Nanobody variants against a Paenibacillus GerMN domain-containing protein

The target is a GerMN domain-containing protein from Paenibacillus, possibly a single domain of it: MWKDEIILNKLEVSHGNIILDLHVPPTALLGSGGEQFAIEALKHTFFQFGEVSSIELLVDGEHKESLMGHIDLERPMIRNEDREH

The starting nanobody, numbered sequentially like the target, is: QVQLQESGGGLVQAGGSLRLSCAASGSTSNIIYMGWYRQAPGKQRELLASIISGGLTEYADSVKDRFTISRDNAKNTVYLQINSLKPEDTAVYYCNSKRLNYRLLPEDYWGQGTQVTVSS

In silico complex, binder last:
Amino acid sequence: MWKDEIILNKLEVSHGNIILDLHVPPTALLGSGGEQFAIEALKHTFFQFGEVSSIELLVDGEHKESLMGHIDLERPMIRNEDREH
Amino acid sequence: QVQLQESGGGLVQAGGSLRLSCAASGSTSNIIYMGWYRQAPGKQRELLASIISGGLTEYADSVKDRFTISRDNAKNTVYLQINSLKPEDTAVYYCNSKRLNYRLLPEDYWGQGTQVTVSS
């Protein structure tokens, strides 16, 4: 089975907010565990930067409730230590 | 695939400076992060400096007053200016990049490293 790549449309930083805009082709299938793992990996990568406070994840310029319908997307994503548990 | 080539290392006297370069080639459009690491003999690899699109940078406390990371997006190249070098900075310096793959995971790519040797 061939898989198309996710395409990085835009990665911008403004006032501690990262805007990450992706193209997610229909063939980029992720299960619920894969979606969650990918989201946590993105948070880990960007929150290494002390000035980053939030990440907005867009799909082709639009806010989505989820990438593939499995995991609700935080909008925006914030540091775990800034969340109330 | 991303290929990373470091250059600019060498032998320098204490107090001196070097400018390291890391040129990225291949499938570079999905690169979200580039970083510089070093590894001295018998020690673990340590992160020195990082940069993402938009120019946001981060430094290890041990080097933040002496090292500067910068990027030339047109050339897909990052630089590490390393100043006021000390013998304890002697190490192999590695470039790293993280590229988003088809599963939305940042894949790590590493260069072969460039040797920096600081004599006293």

All structures here are computed, and every verdict on binding comes from a prediction of the interface rather than a measurement.

Variant 1. The nanobody's CDR2 takes two mutations, isoleucine 51 to tyrosine and glycine 54 to phenylalanine, and predicted binding is reduced. Phe54 reaches the target's Lys10 and Leu11, but Tyr51 finds no stable partner. Binder residues Tyr33, Ser50 and Ile52 lose their packing on target Thr45, Phe49 and Phe46, respectively, so the added bulk may unsettle existing contacts. The starting design remains the current lead.

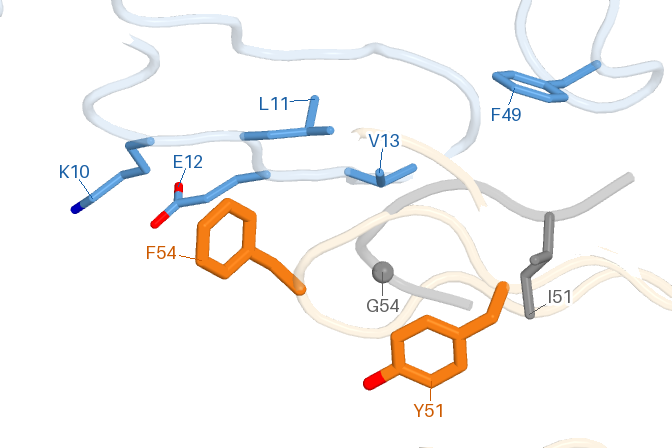
Glycine 54 to phenylalanine and isoleucine 51 to tyrosine near target Lys10, Leu11 and Phe49, with old side chains gray, new ones orange and target residues blue. Dashes in these pictures mark polar contacts in a single prediction; a bond that most other predictions lack is treated as absent in the text.

Variant 2. In CDR3, arginine 99 to tyrosine and tyrosine 102 to arginine leave predicted binding essentially unchanged. Position 99 gives up a salt bridge to the target's Glu5, and position 102 trades packing on target Lys3 for glancing contacts. Neither interaction appears essential here, and the pair is not kept.

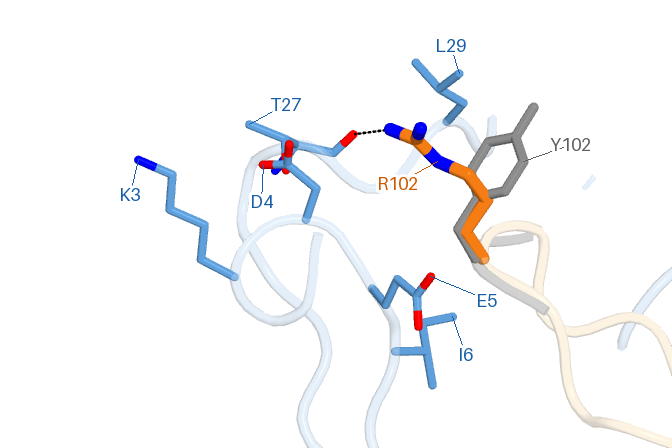
Tyrosine 102 to arginine beside target Lys3, Asp4, Glu5 and Ile6.

Variant 3. With tyrosine 33 to isoleucine in CDR1 and isoleucine 52 to threonine in CDR2, the nanobody is far less likely to bind, by the model. No reliable pose emerges. The original side chains cover the target's Thr45, Phe46 and Phe49, a largely nonpolar patch that a smaller, polar threonine may suit poorly, though the two mutations cannot be separated.

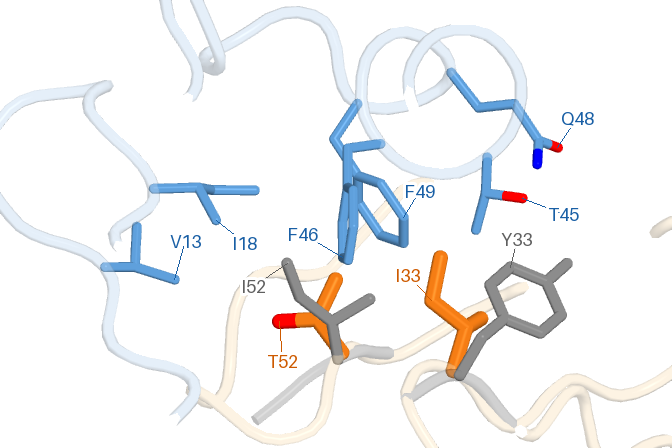
Isoleucine 52 to threonine and tyrosine 33 to isoleucine, overlaid on the earlier pose near target Thr45, Phe46 and Phe49.

Variant 4. This variant combines isoleucine 31 to arginine, serine 50 to tyrosine, serine 53 to arginine and leucine 105 to aspartate. The modelled interaction gets much weaker, and the binder cannot be placed with confidence. Three charges arrive where the binder met nonpolar target residues: Leu8, Leu11, and the helical Phe37 and Ala38. The cost of stripping water from those charges is a plausible cause.

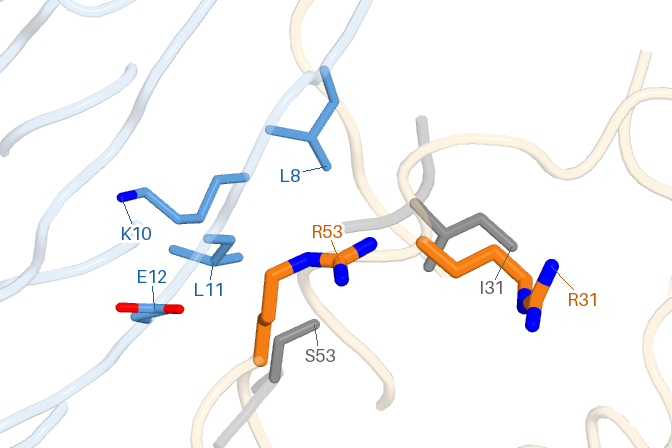
Serine 53 to arginine and isoleucine 31 to arginine, overlaid on the earlier pose near target Leu8, Lys10 and Leu11.

Variant 5. Isoleucine 32 to tryptophan, tyrosine 33 to isoleucine, leucine 56 to tyrosine and asparagine 101 to isoleucine give a design far inferior by the score. Its pose is uncertain. In the current lead, Ile32 fits against target Leu11 and Phe46, and Leu56 against target Val13, Phe49 and Glu51. The new rings may crowd these sites, although Ile33, shared with variant 3, is also suspect.

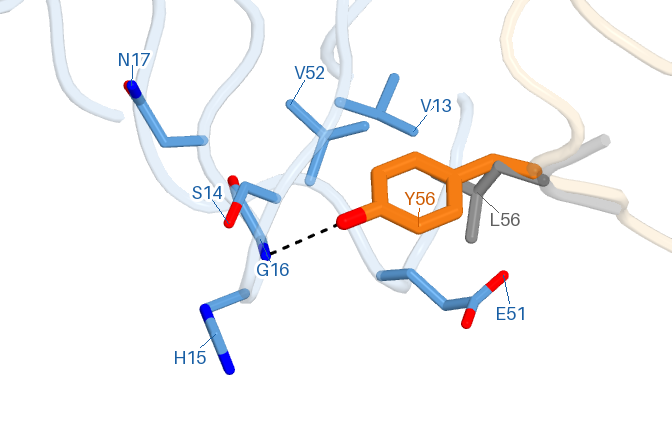
Leucine 56 to tyrosine near target Val13, Gly16 and Glu51.

Variant 6. When isoleucine 31 to methionine joins arginine 99 to histidine, the modelled interaction gets weaker. Met31 only grazes the target's Leu8, as isoleucine does, and His99 forfeits the salt bridge to target Glu5. Variant 2 loses that bridge without penalty, so the contacts do not fully explain the decline.

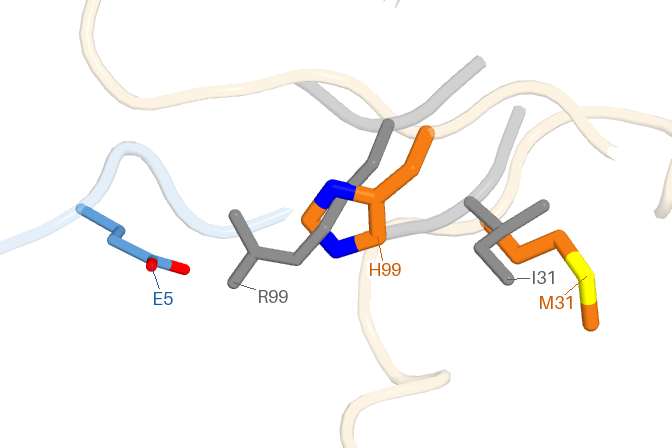
Arginine 99 to histidine and isoleucine 31 to methionine, shown with target Glu5.

Variant 7. The mutations are serine 50 to threonine, leucine 56 to isoleucine, glutamate 58 to alanine and lysine 98 to leucine. Predicted binding is sharply reduced, with no trustworthy pose. The three original CDR2 residues all touch the target's Phe49, and Glu58 also hydrogen-bonds to the backbone of target Gly50. Reshaping them together may leave that loop poorly gripped, and the current lead stands.

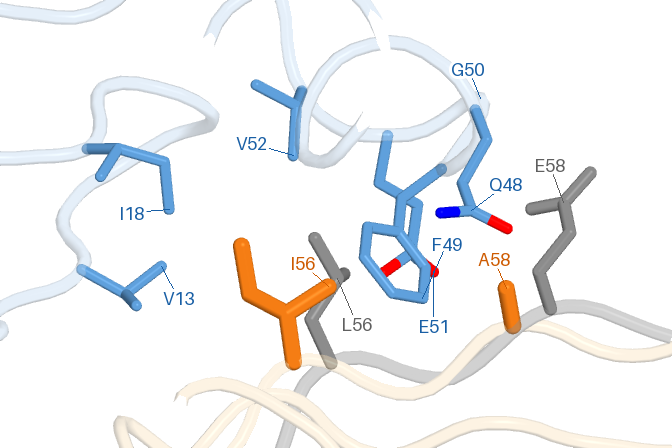
Leucine 56 to isoleucine and glutamate 58 to alanine around target Phe49, Gly50 and Glu51.

Variant 8. Isoleucine 32 to tyrosine and serine 50 to arginine make the nanobody more likely to bind, by the model. Tyr32 leaves the target's Leu11 and spreads across its Thr45, Phe46 and Phe49. Where Ser50 rested on target Phe49, Arg50 forms a salt bridge with target Glu51. Aromatic packing and charge pairing could each contribute, and this variant becomes the current lead.

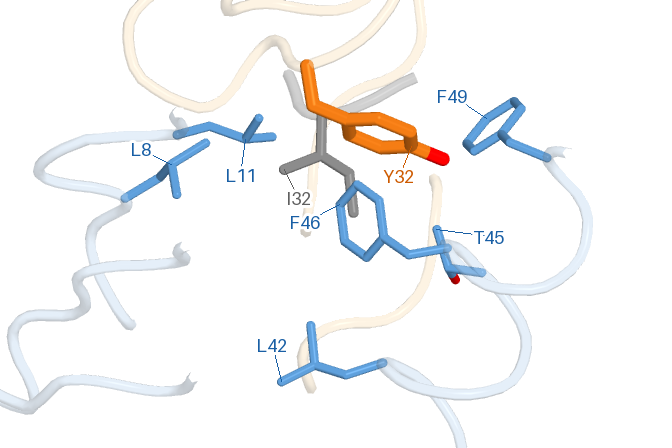
Isoleucine 32 to tyrosine among target Leu11, Thr45, Phe46 and Phe49.

Variant 9. Asparagine 30 to tyrosine in CDR1, paired with leucine 104 to valine in CDR3, makes the modelled interaction far weaker. No convincing pose is found. Tyrosine cannot copy the amide of Asn30, which hydrogen-bonds to the backbone of target Ile6 and Leu8. Valine may be too short for the pocket of target Ile6, Ala38 and Leu42. Either loss could be responsible.

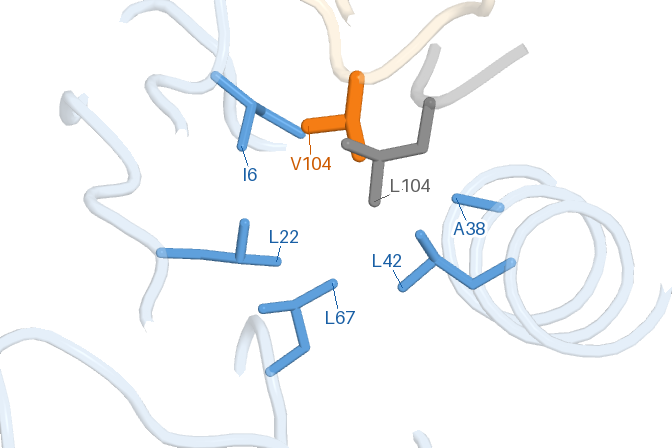
Leucine 104 to valine, overlaid on the earlier pose among target Ile6, Ala38 and Leu42.

Variant 10. With tyrosine 32 to isoleucine, serine 53 to valine, lysine 98 to valine and leucine 104 to phenylalanine, predicted binding is improved. Phe104 keeps leucine's partners and adds target Leu22, Val24, Leu30 and Leu67, suggesting a roomy hydrophobic pocket that a ring fills better. The restored Ile32 lies against target Leu8, Leu11 and Phe46, Val53 stays on target Leu11, and Val98 has no steady partner. Although Arg50 loses its salt bridge and no single mutation can be credited, all four enter the current lead.

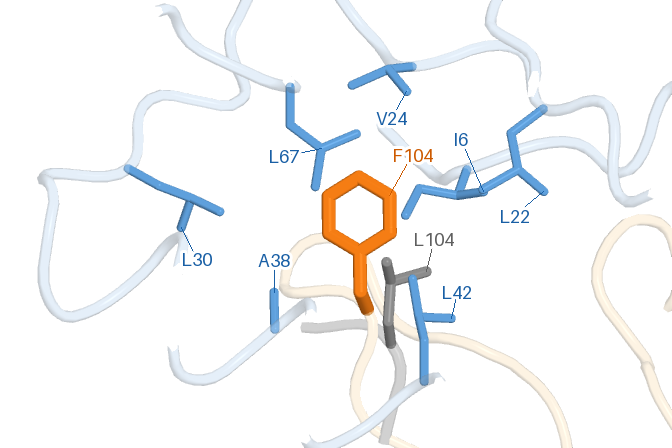
Leucine 104 to phenylalanine among target Ile6, Leu22, Val24, Ala38 and Leu42.

Variant 11. Glutamate 58 to arginine and arginine 99 to tyrosine produce a design about equal by the score. Arg58 retains the packing on target Phe49 and adds a hydrogen bond to target Gln48, while Tyr99 drops the salt bridge to target Glu5. The effects may cancel or both be small. Neither mutation is carried forward.

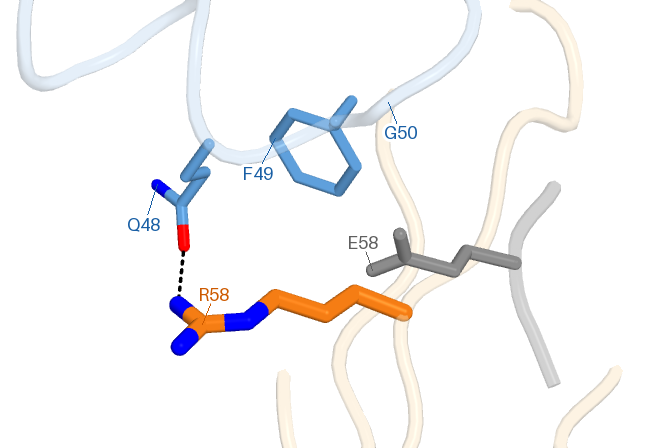
Glutamate 58 to arginine beside target Gln48, Phe49 and Gly50.

Variant 12. After tyrosine 33 to alanine and arginine 99 to tyrosine, predicted binding is greatly reduced. Ala33 still touches the target's Phe49, but binder positions 33 and 50 both lose hydrogen bonds to target Gln48. Tyr99 holds target Glu5 by a hydrogen bond instead of a salt bridge. Since Tyr99 is tolerated in variants 2 and 11, the trouble may be losing these polar contacts together.

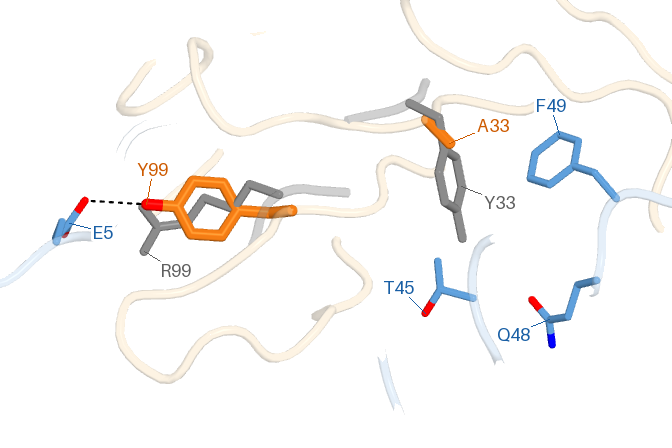
Tyrosine 33 to alanine and arginine 99 to tyrosine with target Glu5, Gln48 and Phe49.

Variant 13. Tyrosine 33 to alanine now accompanies glutamate 58 to arginine, and the modelled interaction gets stronger. The bonds to target Gln48 disappear again, but Arg58 and Arg50 both form salt bridges with target Glu51, and Ile32 gains contact with target Phe49. Arg99 is retained. Removing the tyrosine ring may let the arginines settle around the acidic side chain. Neither mutation brings a gain when paired with Tyr99, so the benefit seems to depend on the combination, which becomes the current lead.

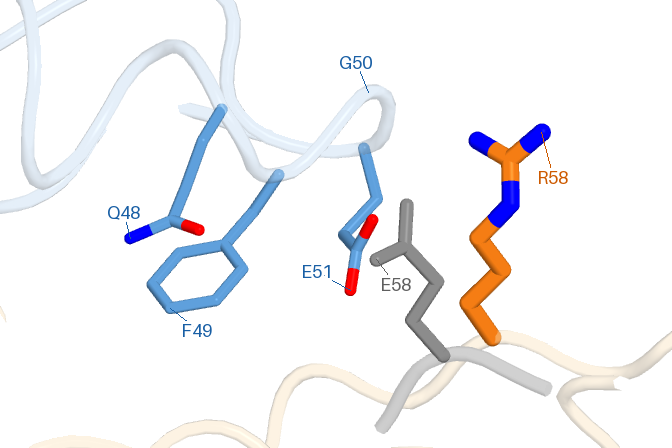
Glutamate 58 to arginine beside target Phe49, Gly50 and Glu51.

Variant 14. Isoleucine 52 to proline and arginine 58 to leucine, both in CDR2, leave the design much less likely to bind, by the model. Ile52 spans target Leu11, Phe49 and Glu51, whereas Pro52 merely brushes the last. Leu58 cannot form the salt bridge to that glutamate. Nonpolar cover and charge pairing vanish together, and proline may also distort the backbone.

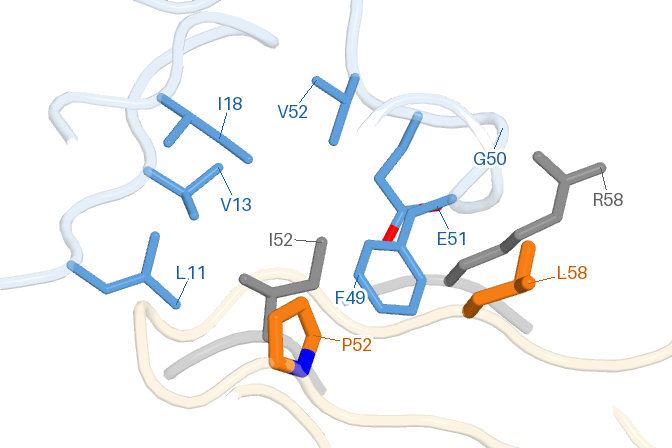
Isoleucine 52 to proline and arginine 58 to leucine near target Leu11, Phe49 and Glu51.

Variant 15. This variant carries alanine 33 to leucine, leucine 56 to valine, arginine 103 to tyrosine and proline 106 to isoleucine. It is markedly inferior by the score. Leu33 and Val56 keep their predecessors' partners, but position 103 moves from target Phe37 to Leu30, and Ile106 loses proline's close fit on the helical His44 and Thr45 of the target. Arg50 also abandons target Glu51 for Gln48, perhaps because position 33 is bulky again.

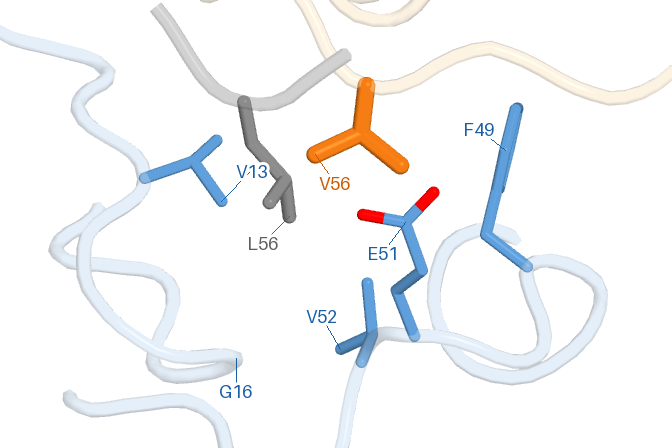
Leucine 56 to valine near target Val13, Phe49 and Glu51.

Variant 16. Isoleucine 32 to leucine with leucine 100 to threonine greatly weakens the modelled interaction. Leu32 keeps target Phe46 but loses Leu11 and Phe49. Leu100 in CDR3 nestles against target Leu22, Leu42 and Thr45, while the shorter, polar Thr100 scarcely reaches the last. Binder Asn30 loses its hydrogen bonds to the target backbone too. Side-chain shape thus appears to matter along with hydrophobicity.

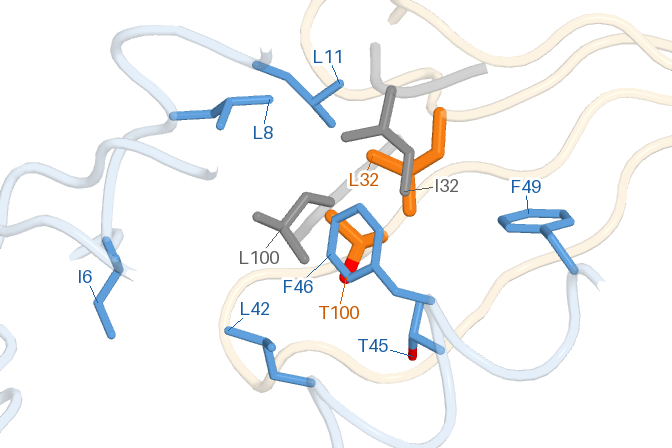
Isoleucine 32 to leucine and leucine 100 to threonine among target Leu11, Leu42, Thr45, Phe46 and Phe49.

Variant 17. Arginine 50 to phenylalanine, isoleucine 52 to phenylalanine, leucine 56 to asparagine and phenylalanine 104 to asparagine come together, and predicted binding is severely reduced. No dependable pose remains. Phe50 cannot form a salt bridge with target Glu51, and polar amides replace side chains that lay on target Val13 and in the hydrophobic pocket. Any of these changes could contribute.

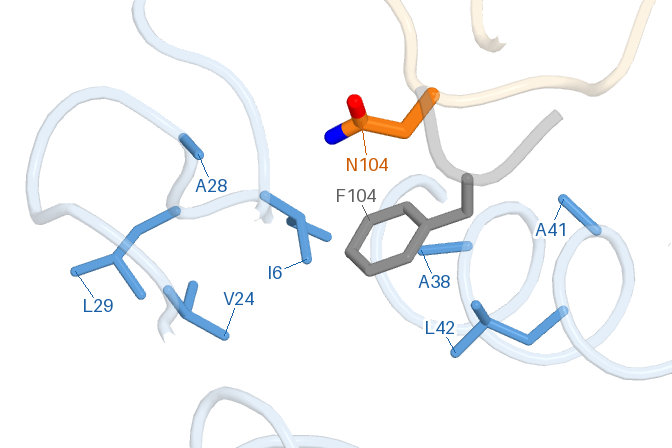
Phenylalanine 104 to asparagine among target Ile6, Val24, Ala38 and Leu42.

The best design overall is variant 13, which has a confidently predicted interface and is far superior to the start by the score. It differs from the start by Ala33, Arg50, Val53, Arg58, Val98 and Phe104.

Its sequence is: QVQLQESGGGLVQAGGSLRLSCAASGSTSNIIAMGWYRQAPGKQRELLARIIVGGLTRYADSVKDRFTISRDNAKNTVYLQINSLKPEDTAVYYCNSVRLNYRFLPEDYWGQGTQVTVSS

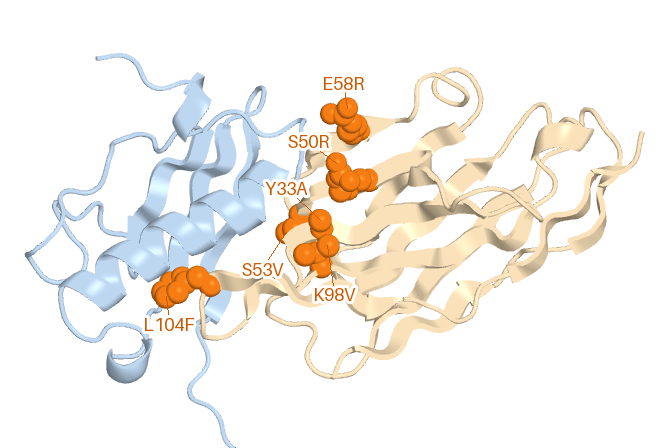
The final complex, with the target pale blue, the binder pale orange and side chains that differ from the start as orange spheres.

The predictions favor a binder that covers two hydrophobic regions of this target. In the pocket lined by target Ile6, Leu22, Val24, Ala38 and Leu42, they favor a large nonpolar side chain such as Phe104, with Leu100 alongside and binder Leu105 and Pro106 against the adjoining helix. On target Leu11, Val13, Phe46 and Phe49, they favor the aliphatic binder residues Ile32, Ile52, Val53 and Leu56, though tyrosine is also accepted at 32.

At the edges, the favored design pairs Arg50 and Arg58 with target Glu51, keeps position 33 small in that setting, and holds the target backbone with Asn30. Arg99, opposite target Glu5, is replaceable in some combinations but safer kept. The predictions disfavor shrinking the residues at 52, 100 and 104 or making them polar, placing charges against the nonpolar patches, and adding bulk at 51 and 54. Because every variant carries several mutations, these preferences are inferences from combinations.